The target was a STAS domain-containing protein from Amycolatopsis, possibly a single domain of it: MVPQPRSADHPLTGWPTAGGHMSLRVHSPAAGTLLVEVTGEIDLGTARRLDRVLQDRVHPELAELVIDLDRVTFFSVAGLNSLLRAQLLADSAGAHLTVDAGRSQAVRRLFTLLPTDFDSVANVRPVP

The starting binder was a nanobody, numbered sequentially along its chain: EVQLVESGGGLVQAGGSLRLSCVASGITLEDNYTAWYRQPPGNERDWVATILDEYTKYADSVKGRFTVSRDNAKNTLYLQMNSLEPEDTATYYCWDLQGNIWGQGTLVTVSS

Predicted complex (target, then binder):
Amino acid sequence: MVPQPRSADHPLTGWPTAGGHMSLRVHSPAAGTLLVEVTGEIDLGTARRLDRVLQDRVHPELAELVIDLDRVTFFSVAGLNSLLRAQLLADSAGAHLTVDAGRSQAVRRLFTLLPTDFDSVANVRPVP
Amino acid sequence: EVQLVESGGGLVQAGGSLRLSCVASGITLEDNYTAWYRQPPGNERDWVATILDEYTKYADSVKGRFTVSRDNAKNTLYLQMNSLEPEDTATYYCWDLQGNIWGQGTLVTVSS
């Protein structure tokens, strides 16, 4: 079971919390390369922000898209759907997607729950 | 409770067509990665087709012959299979990422 964001389970407030605990840094470290560094929690709300950033930034002239998840502390099915959208978006633009889980155990743990033949359909499994 | 129920399988001659359905309950297929897989007799399960949003992707062996689609109002995933070949004989399963669950499968037999 992937841990849920604690703040999303607090009924006492208009808790600002699960969607507010993700930050993105977007770089172009080389021509034709987009690097997106994600920090914090990827839940349903924050995944939509990631999706929007990717939709806005991935163009047919892009050659490489790198999504760095090293500092991700919570990673849900919504996050995996975002990576799959990113793969499909990159495919349509002719770009190569690399997903780097780094040291994020949250990301690596979610991937252990998937069917062993999942990778035959989508190349979103993090690099070693 | 989450359930996926496949239907539409059967016996068909080579060159024929079938449409498979997968009705989901307890989850919403819209905005979620869903896929068709198949398991030929005595073999491992193989990926067939995927849909996420408006994007679709197909295994090379079925490109141009199979079409995956989704009806969000009916929460149903479809696989239209045309120009069927004996090698398409398999039990077909739908799979949903959100529930991480398989249906019970529907058998397709393509006779030569």
């Amino acid at each position: 079971m992937v841990p849920q964001p604690r703040s999303a389970d607090h009924p006492l407030t208009g808790w600002p919390t699960a969607g507010g605990h993700m930050s993105l840094r977007v770089h172009s470290p080389a021509a034709g390369t987009l690097l997106v560094e994600v920090t914090g929690e990827i839940d349903l709300g924050t995944a939509r922000r990631l999706d929007r950033v990717l939709q806005d930034r991935v163009h047919p002239e892009l050659a490489e898209l790198v999504i760095d998840l090293d500092r991700v502390t919570f990673f849900s099915v919504a996050g995996l759907n975002s990576l799959l959208r990113a793969q499909l978006l990159a495919d349509s633009a002719g770009a190569h997607l690399t997903v780097d889980a780094g040291r994020s155990q949250a990301v690596r743990r979610l991937f252990t729950l998937l069917p062993t033949d999942f990778d035959s359909v989508a190349n979103v499994r993090p690099v070693p | 409770e989450v359930q996926l129920v496949e239907s539409g399988g059967g016996l068909v001659q080579a060159g024929g067509s079938l449409r498979l359905s997968c009705v989901a309950s307890g989850i919403t297929l819209e905005d979620n990665y869903t896929a068709w897989y198949r398991q030929p007799p005595g073999n491992e399960r193989d990926w067939v087709a995927t849909i996420l949003d408006e994007y679709t992707k197909y295994a090379d062996s079925v490109k141009g012959r199979f079409t995956v689609s989704r009806d969000n109002a009916k929460n149903t995933l479809y696989l239209q299979m045309n120009s069927l070949e004996p090698e398409d004989t398999a039990t077909y399963y739908c799979w949903d990422l959100q529930g991480n669950i398989w249906g019970q499968g529907t058998l397709v037999t393509v006779s030569s």

The site combined a helical face of the target, bearing hydrophobic V77, L80, L84 and L88 alongside polar N81, R85 and D91, with a largely looped stretch from L113 to V121. The nanobody's CDR1 and CDR2 lay mainly against the helix, CDR3 reached both parts, and framework residues met the loop. All the structures and binding effects described here were computed, and none was measured.

The first mutant combined N32D and Y33F in CDR1. N32 had hydrogen-bonded to target N81, while Y33 bonded to N81 through its backbone and rested against L84, F118 and V121. Predicted binding was essentially unchanged, so the starting design was retained. Both hydrogen bonds survived and F33 lost only F118, suggesting that the tyrosine hydroxyl mattered little.

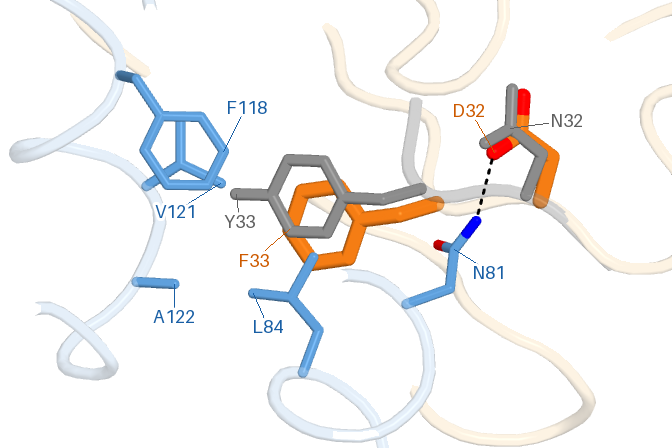
N32D and Y33F near target N81, L84, F118 and V121, with old side chains gray, new ones orange and target residues blue. Dashes in these pictures mark polar contacts in a single prediction; the discussion ignores those that don't recur across predictions.

D31L and Y33S changed the same loop, where the backbone of D31 had bonded to target R85 and the ring of Y33 had covered hydrophobic residues. A large predicted loss followed. The mutant could not be placed reliably on the target; removing the ring was a plausible cause, though D31L could have contributed.

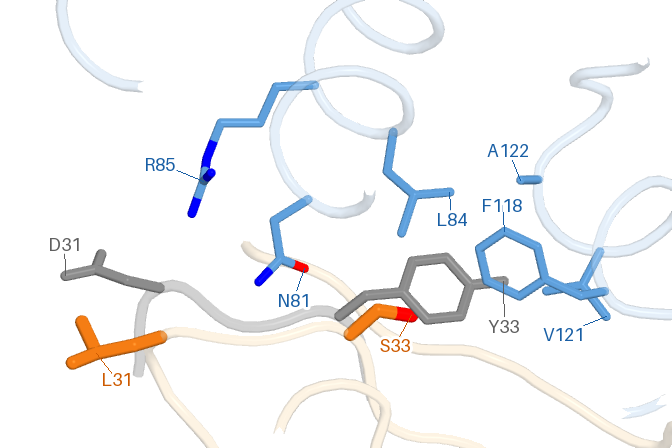
D31L and Y33S beside target N81, L84, R85 and F118.

N32S and D53N altered the hydrogen-bond partner of target N81 and the CDR2 aspartate that formed a salt bridge with target R85. This pair also brought a large predicted loss. No dependable binding arrangement emerged, perhaps because neutral asparagine could not supply the lost charge.

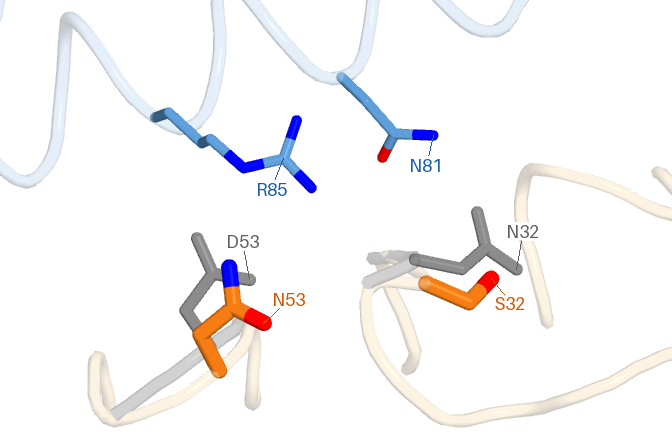
N32S and D53N laid onto the earlier design's pose, with target N81 and R85.

T50M lengthened a CDR2 residue that had only grazed target V121. The predicted gain was large, and this mutant became the best design so far. M50 merely brushed L88, so direct contacts did not explain the gain. Methionine may have supported neighboring binder side chains.

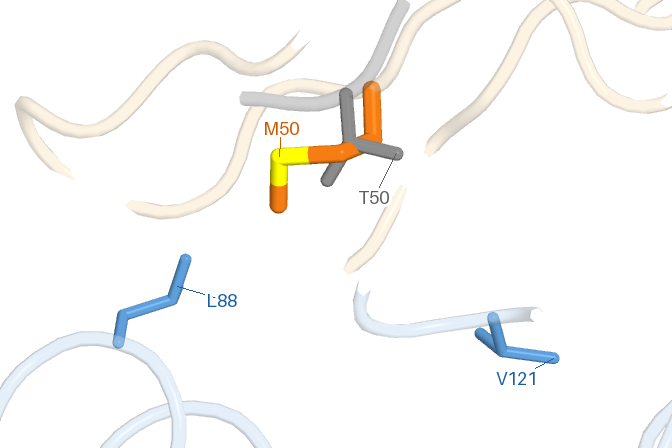
T50M with target L88 and V121.

With M50 in place, N32G and Y33T shrank the CDR1 residues that bonded to target N81 and, in the case of Y33, leaned on L84. The mutant suffered a large predicted loss. G32 hardly reached N81, although T33 bonded to it and touched L84 and F118. M50 picked up F118 and K57 bonded to the backbone of V121, but L52 and K57 left L88, and K57 lost its salt bridge to D91. The smaller residues apparently let the interface shift.

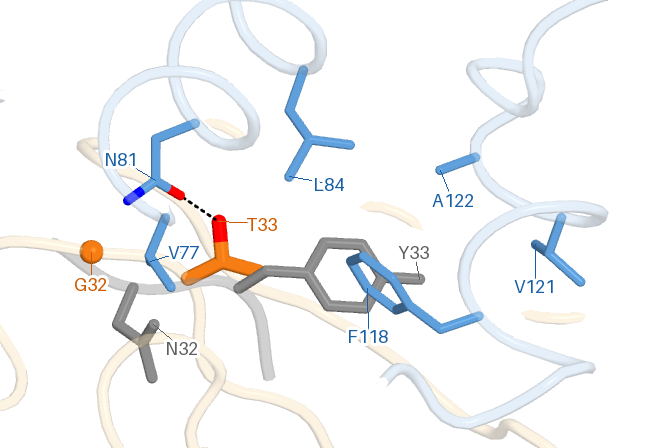
N32G and Y33T near target V77, N81, L84 and F118.

L52Y placed an aromatic ring where a CDR2 leucine had nestled among target L84, R85 and L88. It produced a large predicted loss. The complex could no longer be modelled with confidence, suggesting that tyrosine fitted this patch of helix poorly.

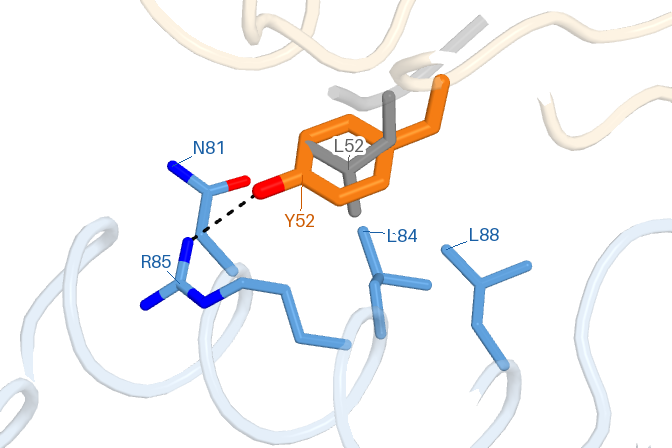
L52Y against target N81, L84, R85 and L88.

Next, N32F replaced the hydrogen-bond partner of target N81, and Q98E changed a CDR3 residue that only skimmed V77. Together they gave a predicted gain and were carried forward. F32 lay against V77, A78 and N81, the backbone of D31 gained a bond to N81, and L97 made contact with N81, while E98 stayed peripheral. Burying hydrophobic surface under the ring was the likelier explanation, though neither mutation was tested alone.

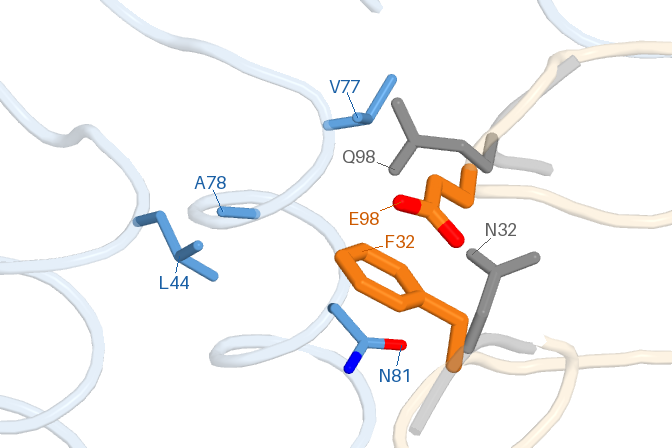
N32F and Q98E with target L44, V77, A78 and N81.

L97N and N100S both fell in CDR3. L97 had sat against target V77, L80 and N81, and N100 had bonded to the backbone of L113. The result was a large predicted loss, with no trustworthy model of the complex. Asparagine probably suited the hydrophobic patch poorly, and serine may have been too short to reach L113.

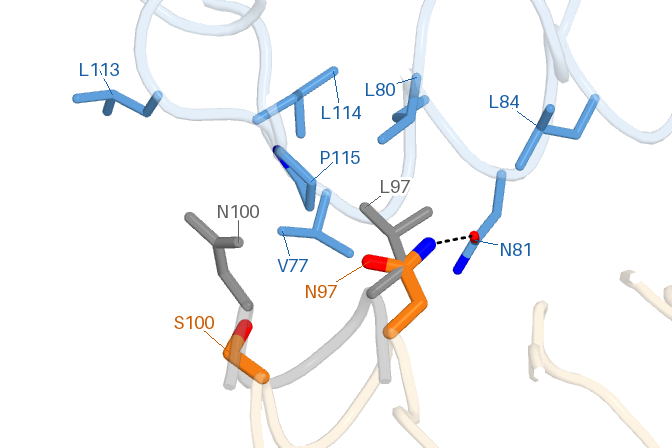
L97N and N100S near target V77, L80, N81 and L113.

D53N was then tried alone, removing the charge from the binder's salt bridge with target R85. That was enough for a large predicted loss. N53 still hydrogen-bonded to R85, and because asparagine and aspartate are nearly the same shape, the comparison pointed to the negative charge as the important feature.

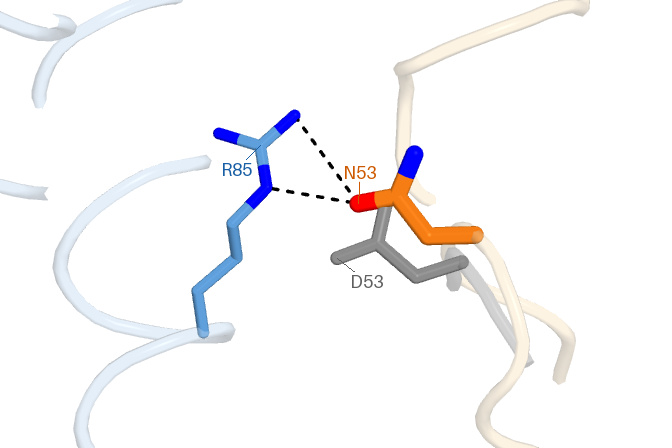
D53N facing target R85.

L52R and L97Y replaced two binder leucines, one lying against target L84, R85 and L88 and the other against V77, L80 and N81. The pair caused a large predicted loss and left the binding geometry uncertain. Arginine would have put a positive charge beside R85, and tyrosine may have crowded the helix.

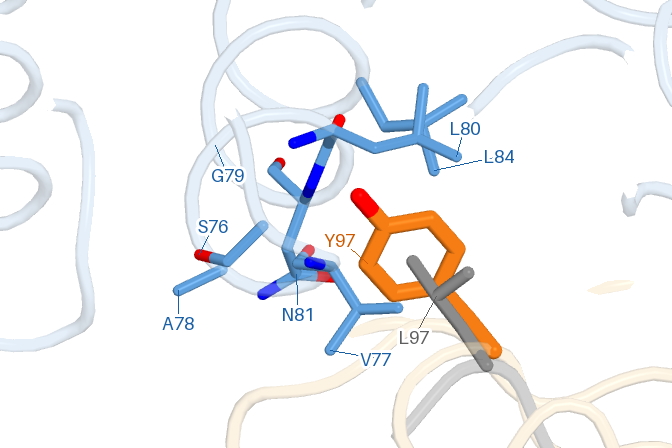
L97Y laid onto the earlier design's pose, with target V77, L80, N81 and L84.

In CDR2, L52F and Y55G changed the leucine on the target's L84, R85 and L88 patch and a tyrosine that also touched L88. A large loss was predicted, and no reliable placement was found. The rigid ring at 52 may have fitted badly, while glycine at 55 offered no side chain to cover L88.

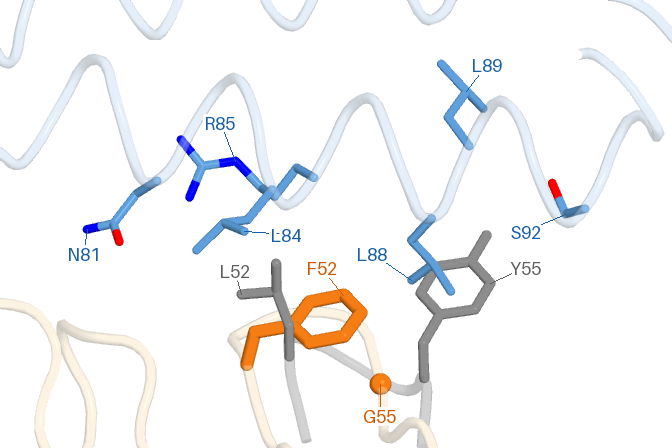
L52F and Y55G around target L84, R85 and L88.

L52Y returned in combination with E98Q, which restored glutamine at a position just grazing target V77. Leucine 52 had still been touching L84, R85 and L88. Again there was a large predicted loss without a credible complex. L52Y had done the same alone, so it was probably the main cause.

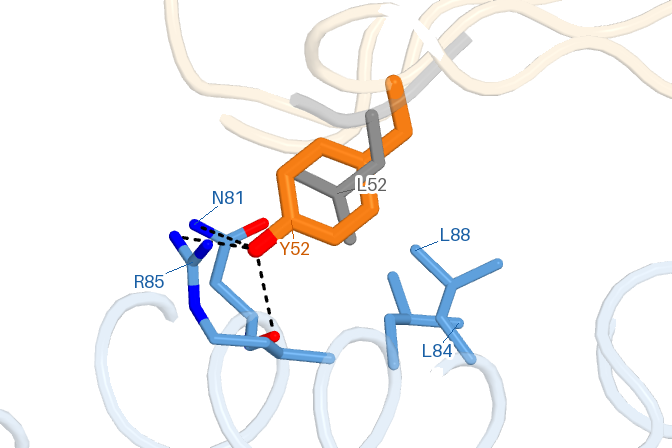
L52Y among target N81, L84, R85 and L88.

M50T and K57L changed two CDR2 residues that now both touched target L88, with K57 also forming a salt bridge to D91. The predicted loss was large, and the nanobody's position became uncertain. Leucine could not pair with D91, but the simultaneous removal of methionine obscured how much that mattered.

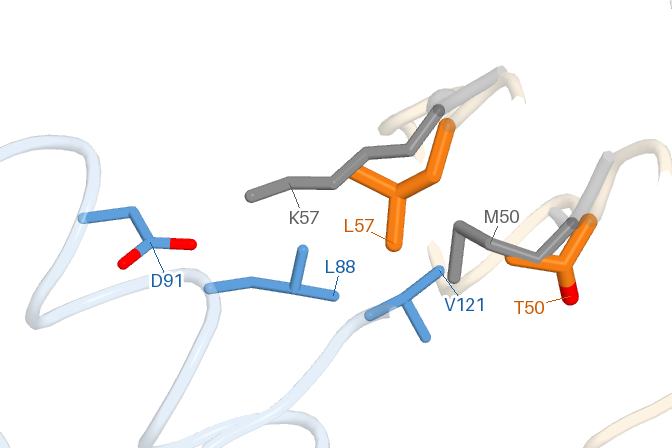
M50T and K57L laid onto the earlier design's pose, with target L88, D91 and V121.

F32W enlarged the ring lying against target V77, A78 and N81, while Y55I exchanged the tyrosine on L88 for a branched hydrocarbon side chain. This mutant showed a predicted gain and became the best design so far. W32 kept the phenylalanine's contacts and reached L44 as well, and I55 still met L88. The broader ring probably covered more hydrophobic surface, although isoleucine may have shared the credit.

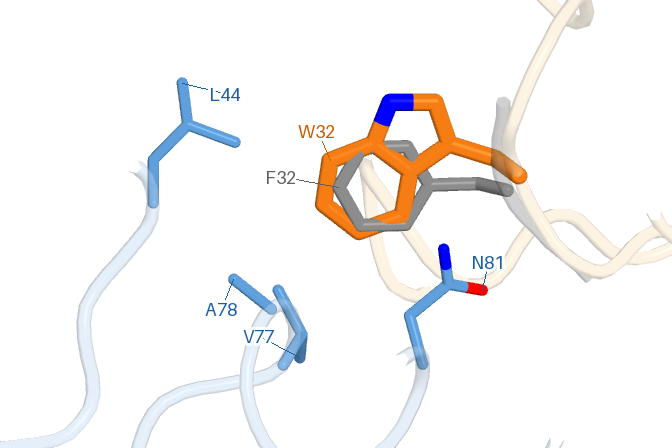
F32W with target L44, V77, A78 and N81.

M50T was then tested alone, at a point when M50 had no consistent contact with the target. The reversion led to a large predicted loss. T50 only brushed V121, and the binder's W95 lost contact with target L114. This supported an indirect role for methionine, perhaps in positioning the residues that did the binding.

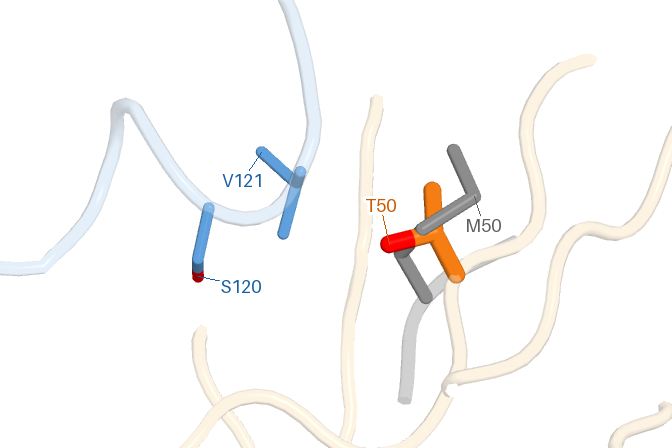
M50T near target S120 and V121.

W32N and L52M replaced the ring spanning target L44, V77, A78 and N81 and the leucine against L84, R85 and L88. Binding showed a large predicted loss. M52 kept the leucine's contacts and added N81, but N32 offered only a hydrogen bond to N81. D31 lost its bond to N81, and D53 lay less closely against R85. The missing ring seemed the likelier cause.

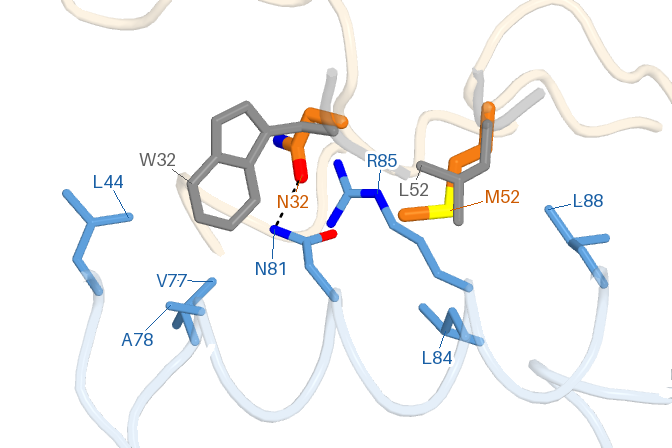
W32N and L52M along target L44, V77, A78, N81, L84, R85 and L88.

D31T changed a residue whose backbone bonded to target N81 and R85, and M50W enlarged the methionine that lacked a steady target partner. The outcome was a predicted loss. T31 kept both backbone bonds and W50 reached L88, but K57 lost L88 and D53 lost its close packing with R85. Tryptophan may have displaced its neighbors, although removing the charge at 31 could also have mattered.

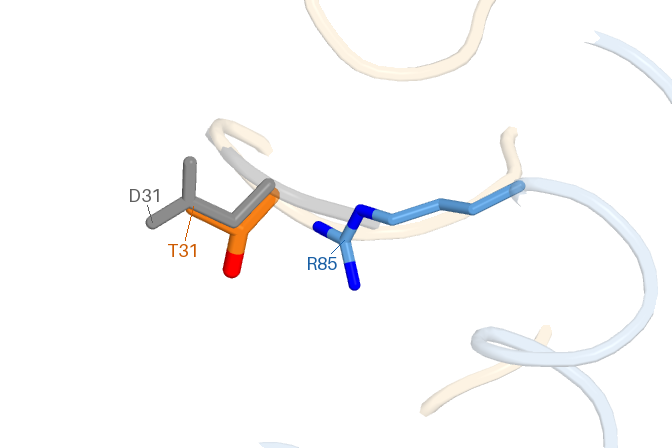
D31T beside target R85.

W32Y and I55L were conservative mutations of the ring on target L44, V77, A78 and N81 and the isoleucine on L88. They nevertheless gave a large predicted loss. L55 still touched L88 and Y33 gained V121, but Y32 lost L44 and A78. Aromatic character alone seemed insufficient, perhaps because a hydroxyl suited this hydrophobic spot poorly, though I55L could not be excluded.

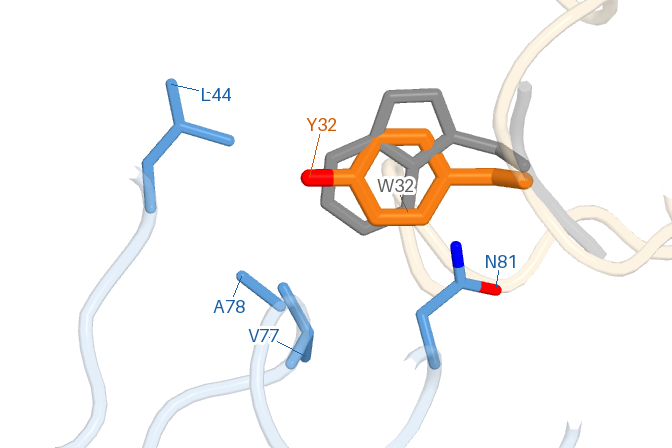
W32Y with target L44, V77, A78 and N81.

W32D and Y33F replaced the tryptophan over target L44, V77, A78 and N81 and the tyrosine that met N81, L84 and F118. A large predicted loss resulted. F33 kept its predecessor's contacts and, like M50, gained V121, but D32 only hydrogen-bonded to N81. D31 lost its N81 bond, and D53 its packing against R85. The same D32 and F33 pair had been neutral relative to the starting design, so the loss probably reflected what tryptophan had added.

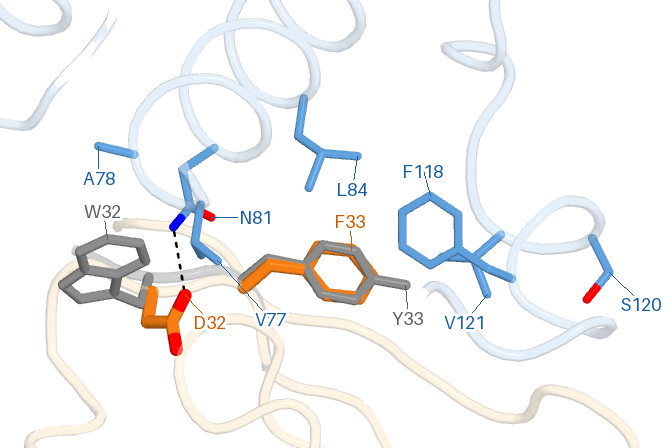
W32D and Y33F near target V77, A78, N81, L84, F118 and V121.

The best design overall carried N32W, T50M, Y55I and Q98E. It showed a large predicted gain over the start and had a confidently modelled interface: EVQLVESGGGLVQAGGSLRLSCVASGITLEDWYTAWYRQPPGNERDWVAMILDEITKYADSVKGRFTVSRDNAKNTLYLQMNSLEPEDTATYYCWDLEGNIWGQGTLVTVSS

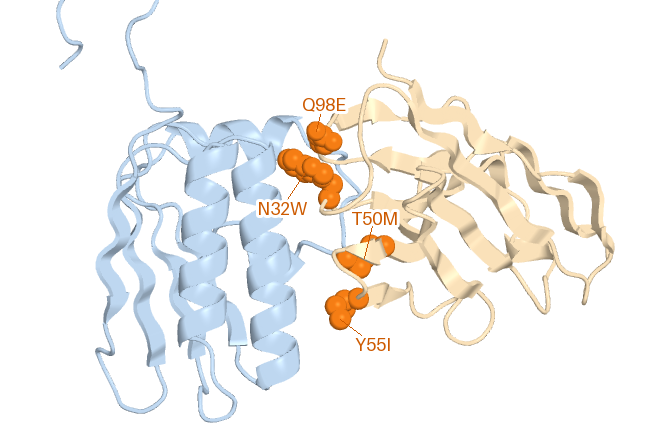
The whole final complex, with the target pale blue, the binder pale orange and side chains that differ from the start as orange spheres.

For this target, the predictions favored hydrophobic coverage of the helix, supported by paired charges. On the binder, that meant tryptophan at 32 over target L44, V77 and A78, an aromatic ring at 33 against L84 and F118, leucines at 52 and 97, and isoleucine at 55 beside L88. Aspartate at 53 was favored opposite R85, as was lysine at 57 opposite D91 on weaker evidence. Methionine was preferred at 50 despite making little direct contact. The backbones of D31 and Y33 bonded to the helix, while Y37, W95, N100 and W102 held the stretch from L113 to F118, although the three aromatic residues there were never varied.

The predictions argued against neutralizing D53, returning to threonine at 50 or placing tyrosine at 52. From combined mutations, they also disfavored phenylalanine or arginine at 52, small or polar replacements for W32, small residues at 33, and asparagine or tyrosine at 97.